# A minibinder against a tRNA-specific adenosine deaminase

The starting design was a 66-residue minibinder set against the tRNA-specific adenosine deaminase of a Clostridiales bacterium. All structures and outcomes here were computed, so statements about binding reflect how good an interface was predicted to be and rest on no experiment.

Target: MNDRVDATCLERHEYWMREALAQAALAGDDVPVGAVVVKDGHVIARAHNERERTGSPLAHAEILAIERAAQALATRRLSGCTLYVTLEPCPMCAGALILSGIDLCVFGAYDAQYGCCGSVYALPMDAAFTHRVNCVGGILEGECTQMLSDFFAQRRQA

Starting design: QRIRISNAFDTREEGLEFVEELREEGYTDDADEAEAQVARSQREIDRNPSSVRYIQVSLEMELLAQ

Predicted starting complex, target first:
């Protein structure tokens, strides 16, 4: 649906990924991962990683964004929604995509260590599940990767 | 710029529509690979339909200049 390769669709993906990057920039001392959920051309929910701030090991940007979207739409099934996230979803968040009923996940940076939207595993579109989640990766990859690199470089210098 | 597209389709026809989009946008080699994946995926569905539910296409693409 929103996974076409024409220039107009790719430009729309970049637009929403910049919204996710803006959320990542608000993460403070947390790893700067940001997410937005979009439906019908509108942002339904925004979130960023909050593991350090809240002390919760599950407080990933994707989980918070999905929960907030479900609350905003008053439904547990996120049909017609696209998740934009600055870093490839881990195993937990890939599972959340499947269970939430989201149609499309668009991500920026790849995660060779924990990425489960095509790097380590390709969970969201595995043919065995009764719900499929299409994925597009690499949208604004350079910007998404740079924000992460800057964060970790600053920590090494400290 | 590289992107990764991982699509699942309910039917072979939907998969082939995506292949045609790739050709129309000038991604001819990617379209050939996708078409092979659609055919392979349909054969897997035919062999084990209770465990293989979707046509699957996964591509890593170098974007054409815009």
């Amino acid at each position: 649906m929103n996974d076409r390769v024409d220039a107009t669709c790719l430009e729309r993906h970049e637009y929403w990924m910049r919204e996710a990057l803006a959320q990542a920039a608000l993460a403070g001392d947390d790893v700067p991962v940001g997410a937005v959920v979009v439906k019908d051309g509108h942002v339904i929910a925004r979130a960023h990683n909050e593991r350090e701030r809240t002390g919760s090991p599950l407080a990933h940007a994707e989980i918070l964004a999905i929960e907030r979207a479900a609350q905003a739409l008053a439904t547990r099934r996120l049909s017609g929604c696209t998740l934009y996230v600055t870093l490839e979803p881990c195993p937990m968040c890939a599972g959340a995509l499947i269970l939430s009923g989201i149609d499309l996940c668009v991500f920026g940076a790849y995660d060779a260590q924990y990425g489960c939207c095509g790097s380590v595993y390709a969970l969201p579109m595995d043919a065995a599940f009764t719900h499929r989640v299409n994925c597009v990766g690499g949208i604004l990859e350079g910007e998404c990767t740079q924000m992460l690199s800057d964060f970790f470089a600053q920590r090494r210098q400290a | 710029q590289r992107i990764r597209i991982s699509n699942a389709f309910d039917t072979r026809e939907e998969g082939l529509e995506f292949v045609e989009e790739l050709r129309e946008e000038g991604y001819t080699d990617d379209a050939d690979e996708a078409e092979a994946q659609v055919a392979r995926s349909q054969r897997e569905i035919d062999r084990n339909p209770s465990s293989v539910r979707y046509i699957q296409v996964s591509l890593e693409m170098e974007l054409l200049a815009q």

The binder's first strand ran alongside a target strand, with binder Arg4 and Ser6 making backbone hydrogen bonds to target Gly137 and Cys135. Nearby, binder Asp10 formed a salt bridge with target Arg132, while binder Arg53, Tyr54 and Gln56 met the target stretch from Met125 to Arg132. The binder's first helix lay against the N-terminal segment of the target, around Val5.

Each new design was made by editing the incumbent, the best design up to that point, and was compared with it. Edits carried forward only when a design became the incumbent.

## The loop contact and the start of the binder strand

The Y54I design underperformed the starting design in silico by a wide margin. Tyr54, in a binder loop, had hydrogen-bonded to the backbone of target Phe129, Thr130 and His131. Isoleucine still rested against target Ala127 and Arg132 but lost those bonds, and neighbouring binder Arg53 lost its backbone bond to target Ala127. A short, branched aliphatic side chain probably could not span this target loop as the aromatic ring had.

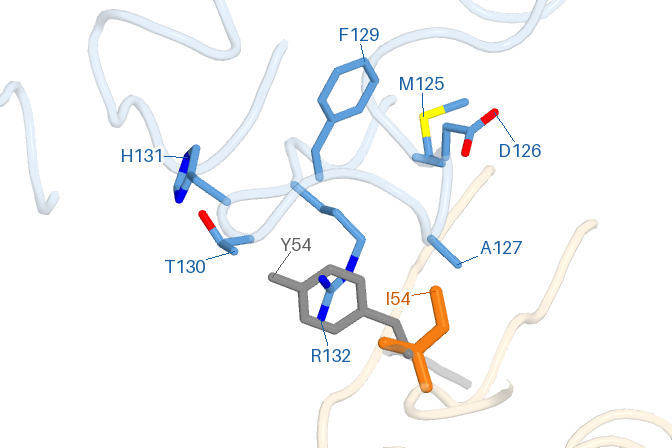
Y54I beside the target loop from Met125 to Arg132, with the old side chain in gray, the new one in orange and target residues in blue. Throughout, dashed lines are the polar contacts of just the one model drawn; the text counts only contacts that most of the models share.

R2W, near the start of the binder's first strand, also underperformed badly. Arginine and tryptophan alike only grazed target Tyr110, Gly137, Gly138 and Glu141. Elsewhere, binder Arg4 lost contact with target Gly118, and binder Glu21 lost a hydrogen bond to target Val5. The contacts at position 2 itself did not explain the decline.

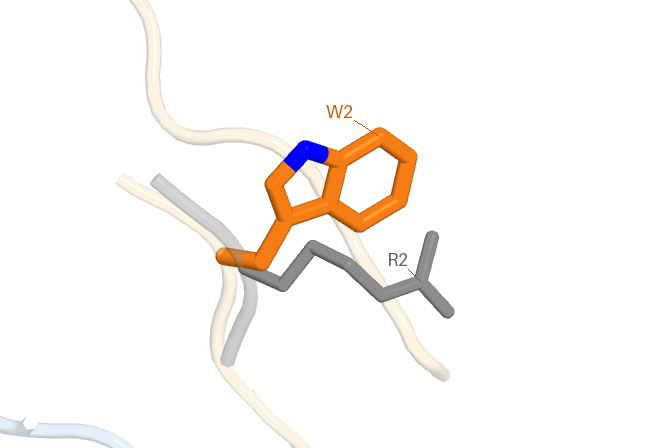
R2W, with no target residue near enough to be drawn.

With R2K, the design underperformed, though less severely. Lysine kept the positive charge and faint contact with target Tyr110 and Gly138, but no longer approached Gly137 or Glu141. Charge alone apparently did not account for arginine's contribution.

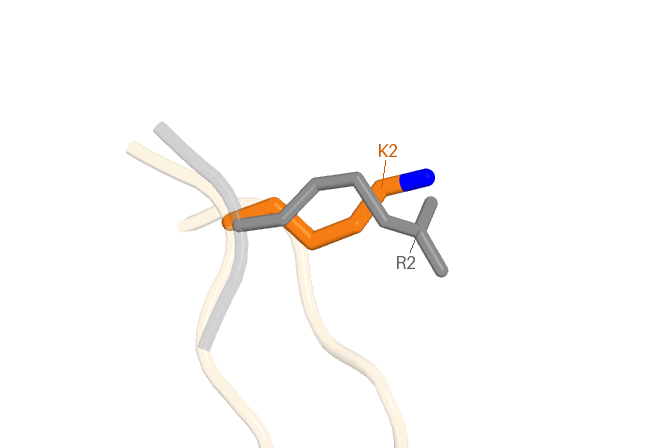
R2K, shown without target residues because none lies close enough.

R2E greatly underperformed the incumbent, and the binder could not be placed reliably. A negative charge near target Glu141 may have been unfavorable, but there was no trustworthy structure to support that idea.

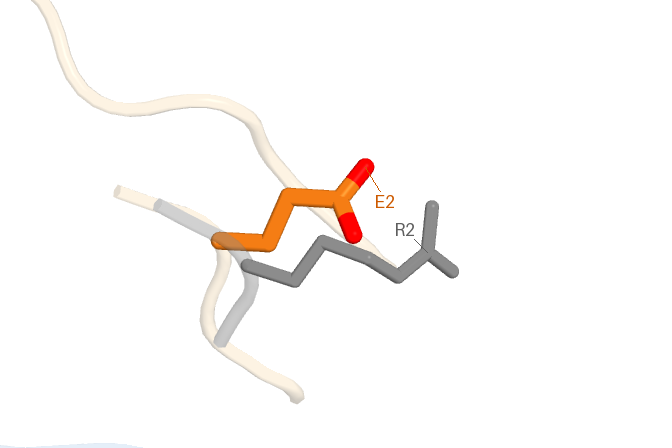
R2E, with the target too distant to be drawn.

## The paired strand and the adjoining helix

A design combining F9N, D10W and E21Q underperformed heavily in silico, and the binder shifted on the target. Asn9 made hydrogen bonds to target Arg132 and Asn134, where phenylalanine had only brushed Arg132. Trp10 gave up the salt bridge to Arg132 and lay against target Arg4. In the helix, Gln21 traded glutamate's salt bridge with target Arg4 for a hydrogen bond to target Asp6. The new bonds evidently did not compensate, though no single edit could be blamed.

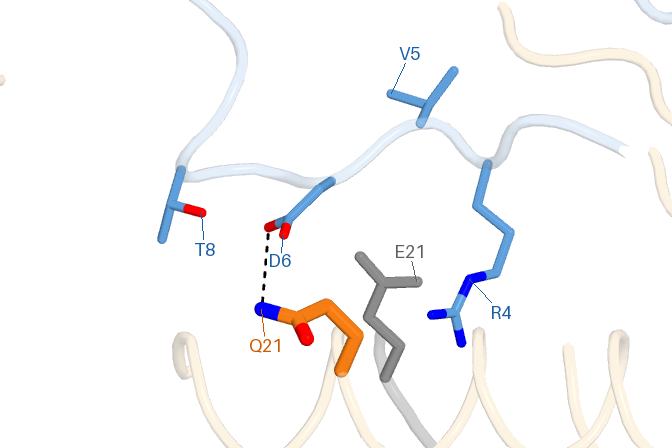
The E21Q edit of this design, near target Arg4, Val5, Asp6 and Thr8.

Together, A8G, E21Q and L63V outperformed the starting design and produced a new incumbent. Gly8 kept the strand's backbone hydrogen bonds to target Arg132 and Asn134 while giving up alanine's packing against Arg132. Gln21 lost the salt bridge to target Arg4 and the contacts with Val5, but also removed a negative charge near Asp6. Val63, in a loop near the binder's C terminus, settled against target Leu10, which leucine had hardly reached. The gain belonged to the edits as a group.

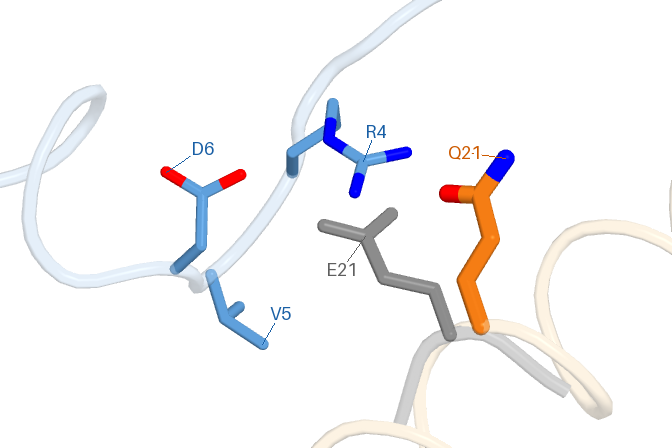
E21Q beside target Arg4, Val5 and Asp6.

S6L outperformed that incumbent and replaced it. Serine had touched target Met125 and paired through its backbone with Cys135. Leucine preserved both interactions and added side-chain packing against Cys117 and Cys135, probably filling a hydrophobic recess that serine was too small and polar to occupy. Binder Arg4 also gained a hydrogen bond to the backbone of target Cys117, and binder Ile5 gained contact with target Val136.

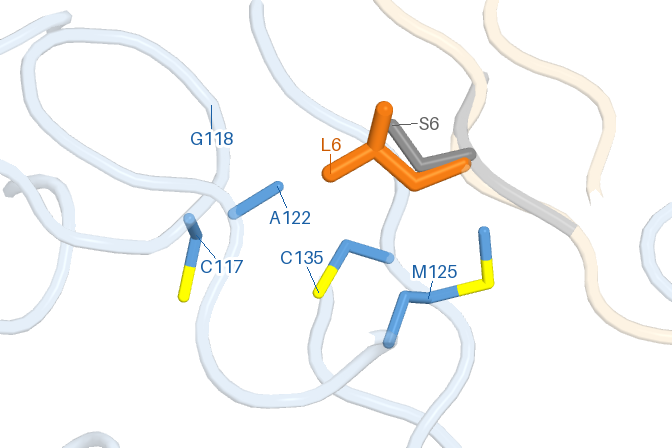
S6L among target Cys117, Gly118, Ala122, Met125 and Cys135.

The F9E design underperformed sharply, with no dependable placement of the binder. Phe9 had only skimmed target Arg132, so its interface contacts offered little explanation. The ring may have supported the binder's own fold, a role poorly suited to a charged side chain.

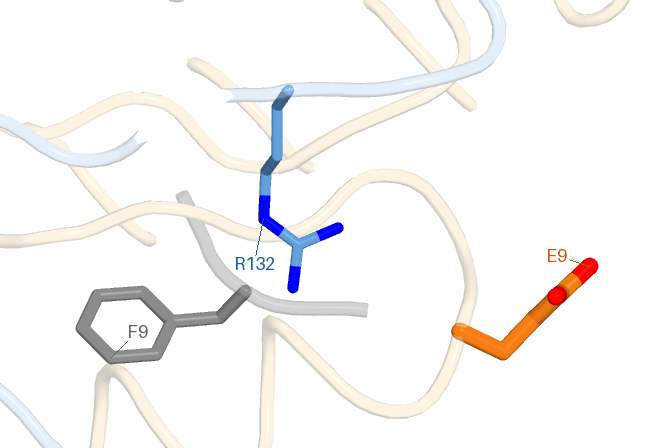
F9E near target Arg132, with the variant laid onto the earlier design's pose.

Q66M performed about as well as the incumbent and was not retained. The binder's terminal glutamine had lightly touched target Ala7, and methionine found no consistent partner. This chain end seemed to contribute little.

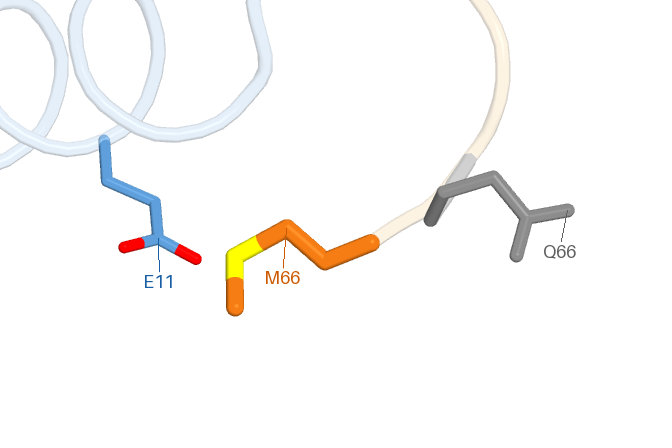
Q66M in the vicinity of target Glu11.

The combination of L6I, G8S and F18E substantially underperformed, leaving the binder's position uncertain. Isoleucine changed the branching of the side chain against target Cys117, Met125 and Cys135; serine added a side chain beside target Arg132 and Asn134; and glutamate replaced a helix phenylalanine that had grazed target Asp3. Any of these could have disturbed the interface or the fold.

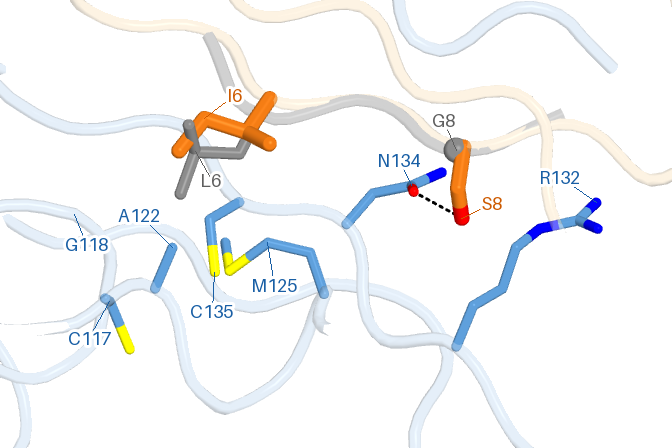
L6I and G8S with target Cys117, Gly118, Ala122, Met125, Arg132, Asn134 and Cys135.

The reversion Q21E roughly matched the incumbent in silico, so glutamine stayed. Both side chains lay against target Arg4, and glutamate restored the salt bridge. Its attraction may have been offset by the cost of shedding water or by nearby target Asp6. The tie suggested that E21Q had contributed little to the earlier gain.

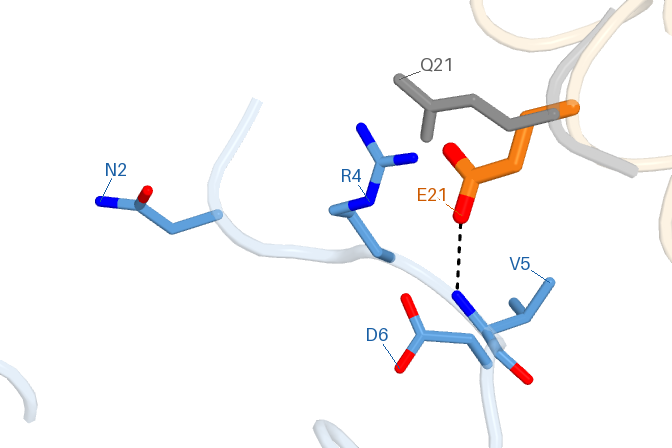
Q21E beside target Asn2, Arg4, Val5 and Asp6.

## The binder's loops and their surroundings

D10A underperformed the incumbent. Alanine in this binder loop could not replace aspartate's salt bridge and scarcely reached target Arg132, while binder Arg53 lost its packing against target Ala127. Unlike the charge pair at position 21, this one appeared to matter, perhaps because it steadied a target arginine that binder Gly8 and Tyr54 also engaged.

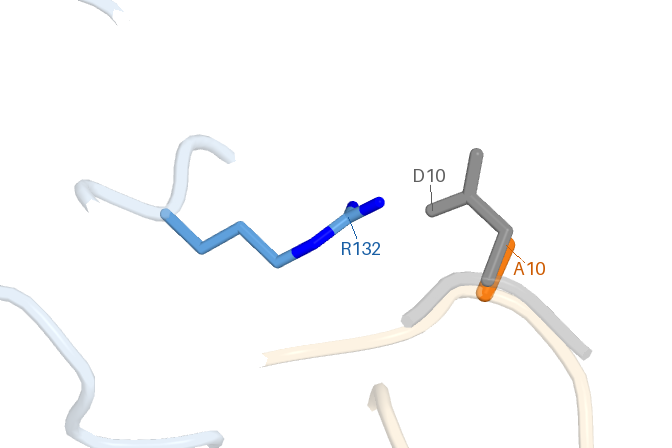
D10A facing target Arg132.

With L22N, the design underperformed markedly and yielded no reliable binding arrangement. Leu22, in the first helix, had made hydrophobic contact with target Val5. Asparagine is polar and less suited to helices, so it may have compromised both that contact and the binder's fold.

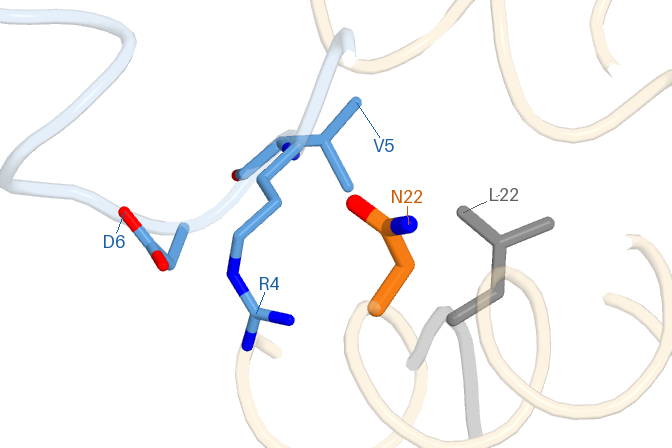
L22N near target Arg4, Val5 and Asp6, with the variant superimposed on the earlier design's pose.

A design carrying R2S, F18Y and S51T underperformed. Ser2 remained marginally in touch with target Tyr110 and Gly138, as did Thr51 with target Ala127 and Ala128, while Tyr18 lost phenylalanine's slight contact with target Asp3. Along the strand, binder Arg4, Ile5 and Leu6 lost packing against target Gly137, Val136 and Cys117, respectively. The loosening could not be traced to one edit.

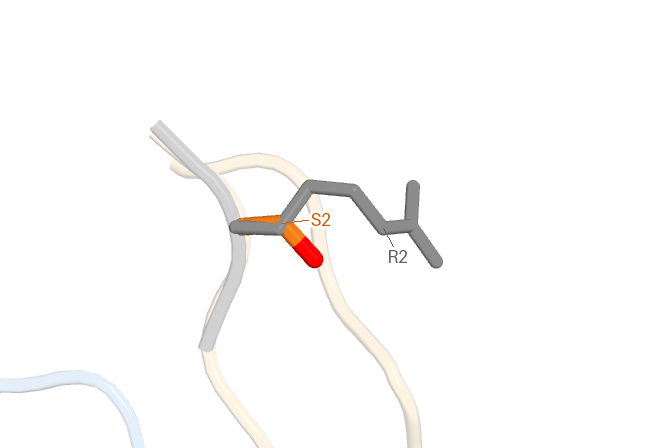
The R2S edit, with no target residue within drawing range.

Y54R underperformed in silico. In the incumbent, Tyr54 lay across target Met125, Asp126, Ala127 and Arg132 and hydrogen-bonded to the backbone of Met125 and Asp126. Arginine bonded to the backbone of Met125 and Phe129, but kept packing only against Arg132, bringing like charges together. Binder Arg53 and Gln56 also lost their hold on target Ala127. Hydrogen bonding apparently could not make up for lost ring surface and likely repulsion.

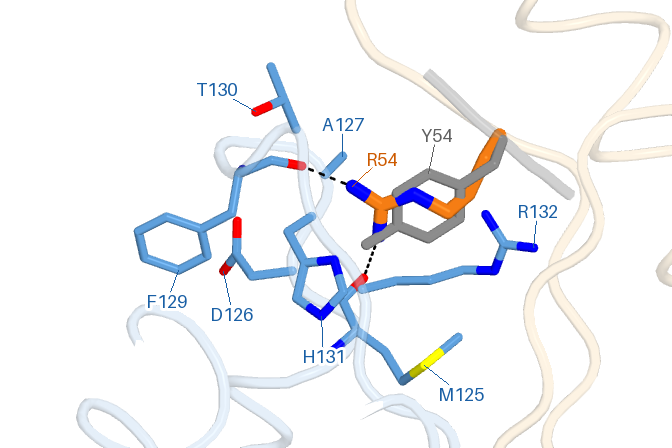
Y54R against the target stretch from Met125 to Arg132.

Y54W outperformed the incumbent and was carried forward. Tryptophan kept the hydrogen bond to the backbone of target Met125, lost the one to Asp126, and extended tyrosine's packing to Phe129, Thr130 and His131. Binder Arg53 gave up packing against target Ala127 but gained a bond to the backbone of Phe129. Taken with isoleucine and arginine, the result suggested that this loop favored a broad, uncharged ring able to donate a hydrogen bond.

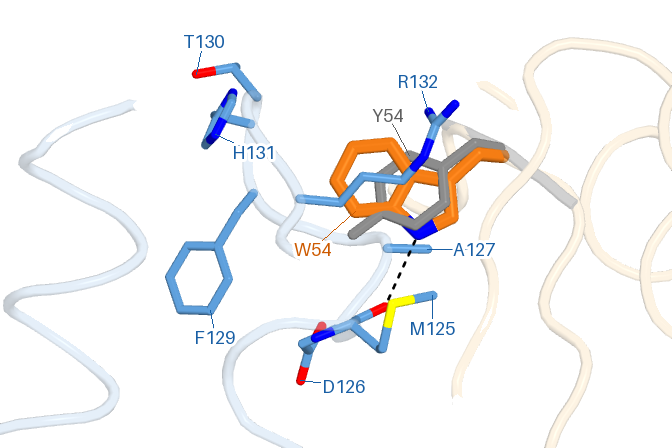
Y54W alongside target Met125, Asp126, Ala127 and Phe129 through Arg132.

## The strand beside target Tyr110 and Cys117

The R4W design underperformed the new incumbent by a large margin. Binder Arg4 had formed a salt bridge with target Glu88 and hydrogen bonds to Tyr110, Cys117 and Ser119. Tryptophan lost these, although it kept the backbone pairing with Gly137 and lay against Phe107, Tyr110, Cys117 and Gly118. Binder Ile5 and Leu6 also lost packing. Aromatic bulk seemed a poor substitute for arginine's polar network.

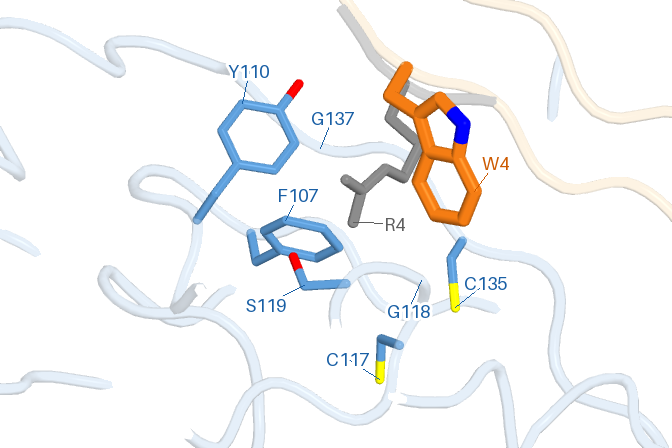
R4W among target Phe107, Tyr110, Cys117, Gly118, Ser119, Cys135 and Gly137.

L6T, G8A and Q21A together underperformed severely. Thr6 kept the strand pairing and contact with target Met125 but lost leucine's packing against Cys117 and Cys135. Ala8 regained contact with target Arg132, and Ala21 no longer reached target Arg4. The binder's own Arg4 lost its bonds to target Glu88, Cys117 and Ser119. This fitted the idea that Leu6 helped seat its neighbour, although the edits were not separated.

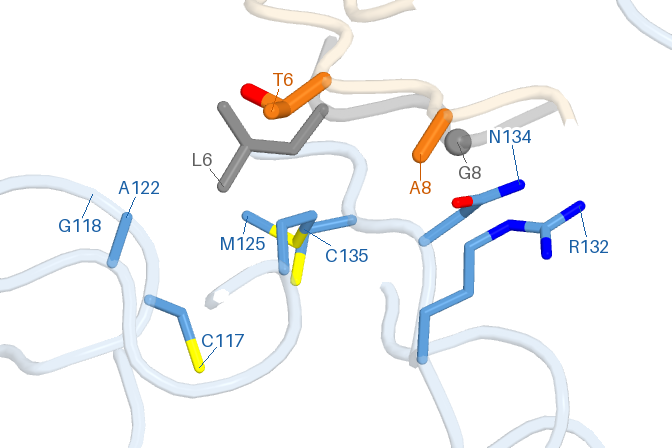
L6T and G8A near target Cys117, Gly118, Ala122, Met125, Arg132, Asn134 and Cys135.

R4D greatly underperformed in silico. Aspartate hydrogen-bonded to target Tyr110 and preserved the backbone pairing with Gly137, but lost the interactions with Glu88, Cys117 and Ser119. Packing by binder Ile5, Leu6 and Gln56 also diminished. Like tryptophan, this short, acidic side chain probably failed to supply the reach and positive charge that the site favored.

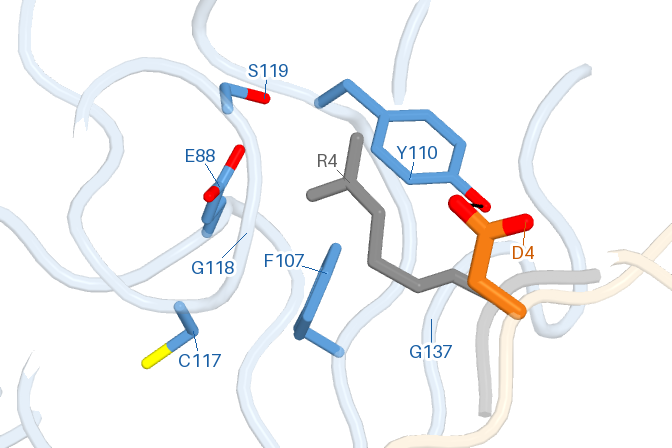
R4D with target Glu88, Phe107, Tyr110, Cys117, Gly118, Ser119 and Gly137.

## What the target favored

The best design overall carried S6L, A8G, E21Q, Y54W and L63V. It far outperformed the starting design in silico, and its interface was predicted with confidence.

Final design: QRIRILNGFDTREEGLEFVEQLREEGYTDDADEAEAQVARSQREIDRNPSSVRWIQVSLEMEVLAQ

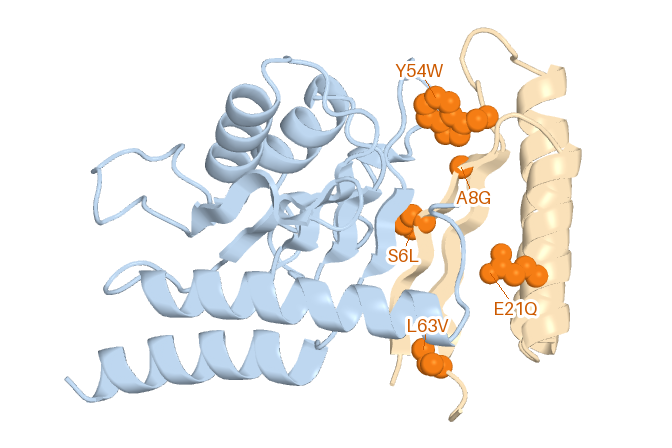
The final complex, with the target in pale blue, the binder in pale orange and side chains that differ from the start as orange spheres.

The predictions favored a binder strand paired with target Cys135 and Gly137 and anchored by two different side chains. Position 4 called for arginine, long and positive enough to reach target Glu88 while bonding to Cys117 and Ser119. Position 6 favored leucine against the hydrophobic surface of target Cys117, Met125 and Cys135. At the adjoining target loop, the preferred partners were a large aromatic at binder position 54, best of all tryptophan, and aspartate at position 10 opposite target Arg132.

Leu22 was worth keeping against target Val5, as were binder Arg2 and Phe9, although their slight contacts did not explain why. Gly8 and Val63 helped only as part of a group. Position 21 accepted glutamine or glutamate, and position 66 glutamine or methionine.

The predictions argued against aromatic or acidic replacements at position 4, a short aliphatic or positive side chain at 54, removal of the charge at 10, and polar substitutes at 9 or 22. They also cautioned against treating a residue as expendable simply because it made little contact with the target.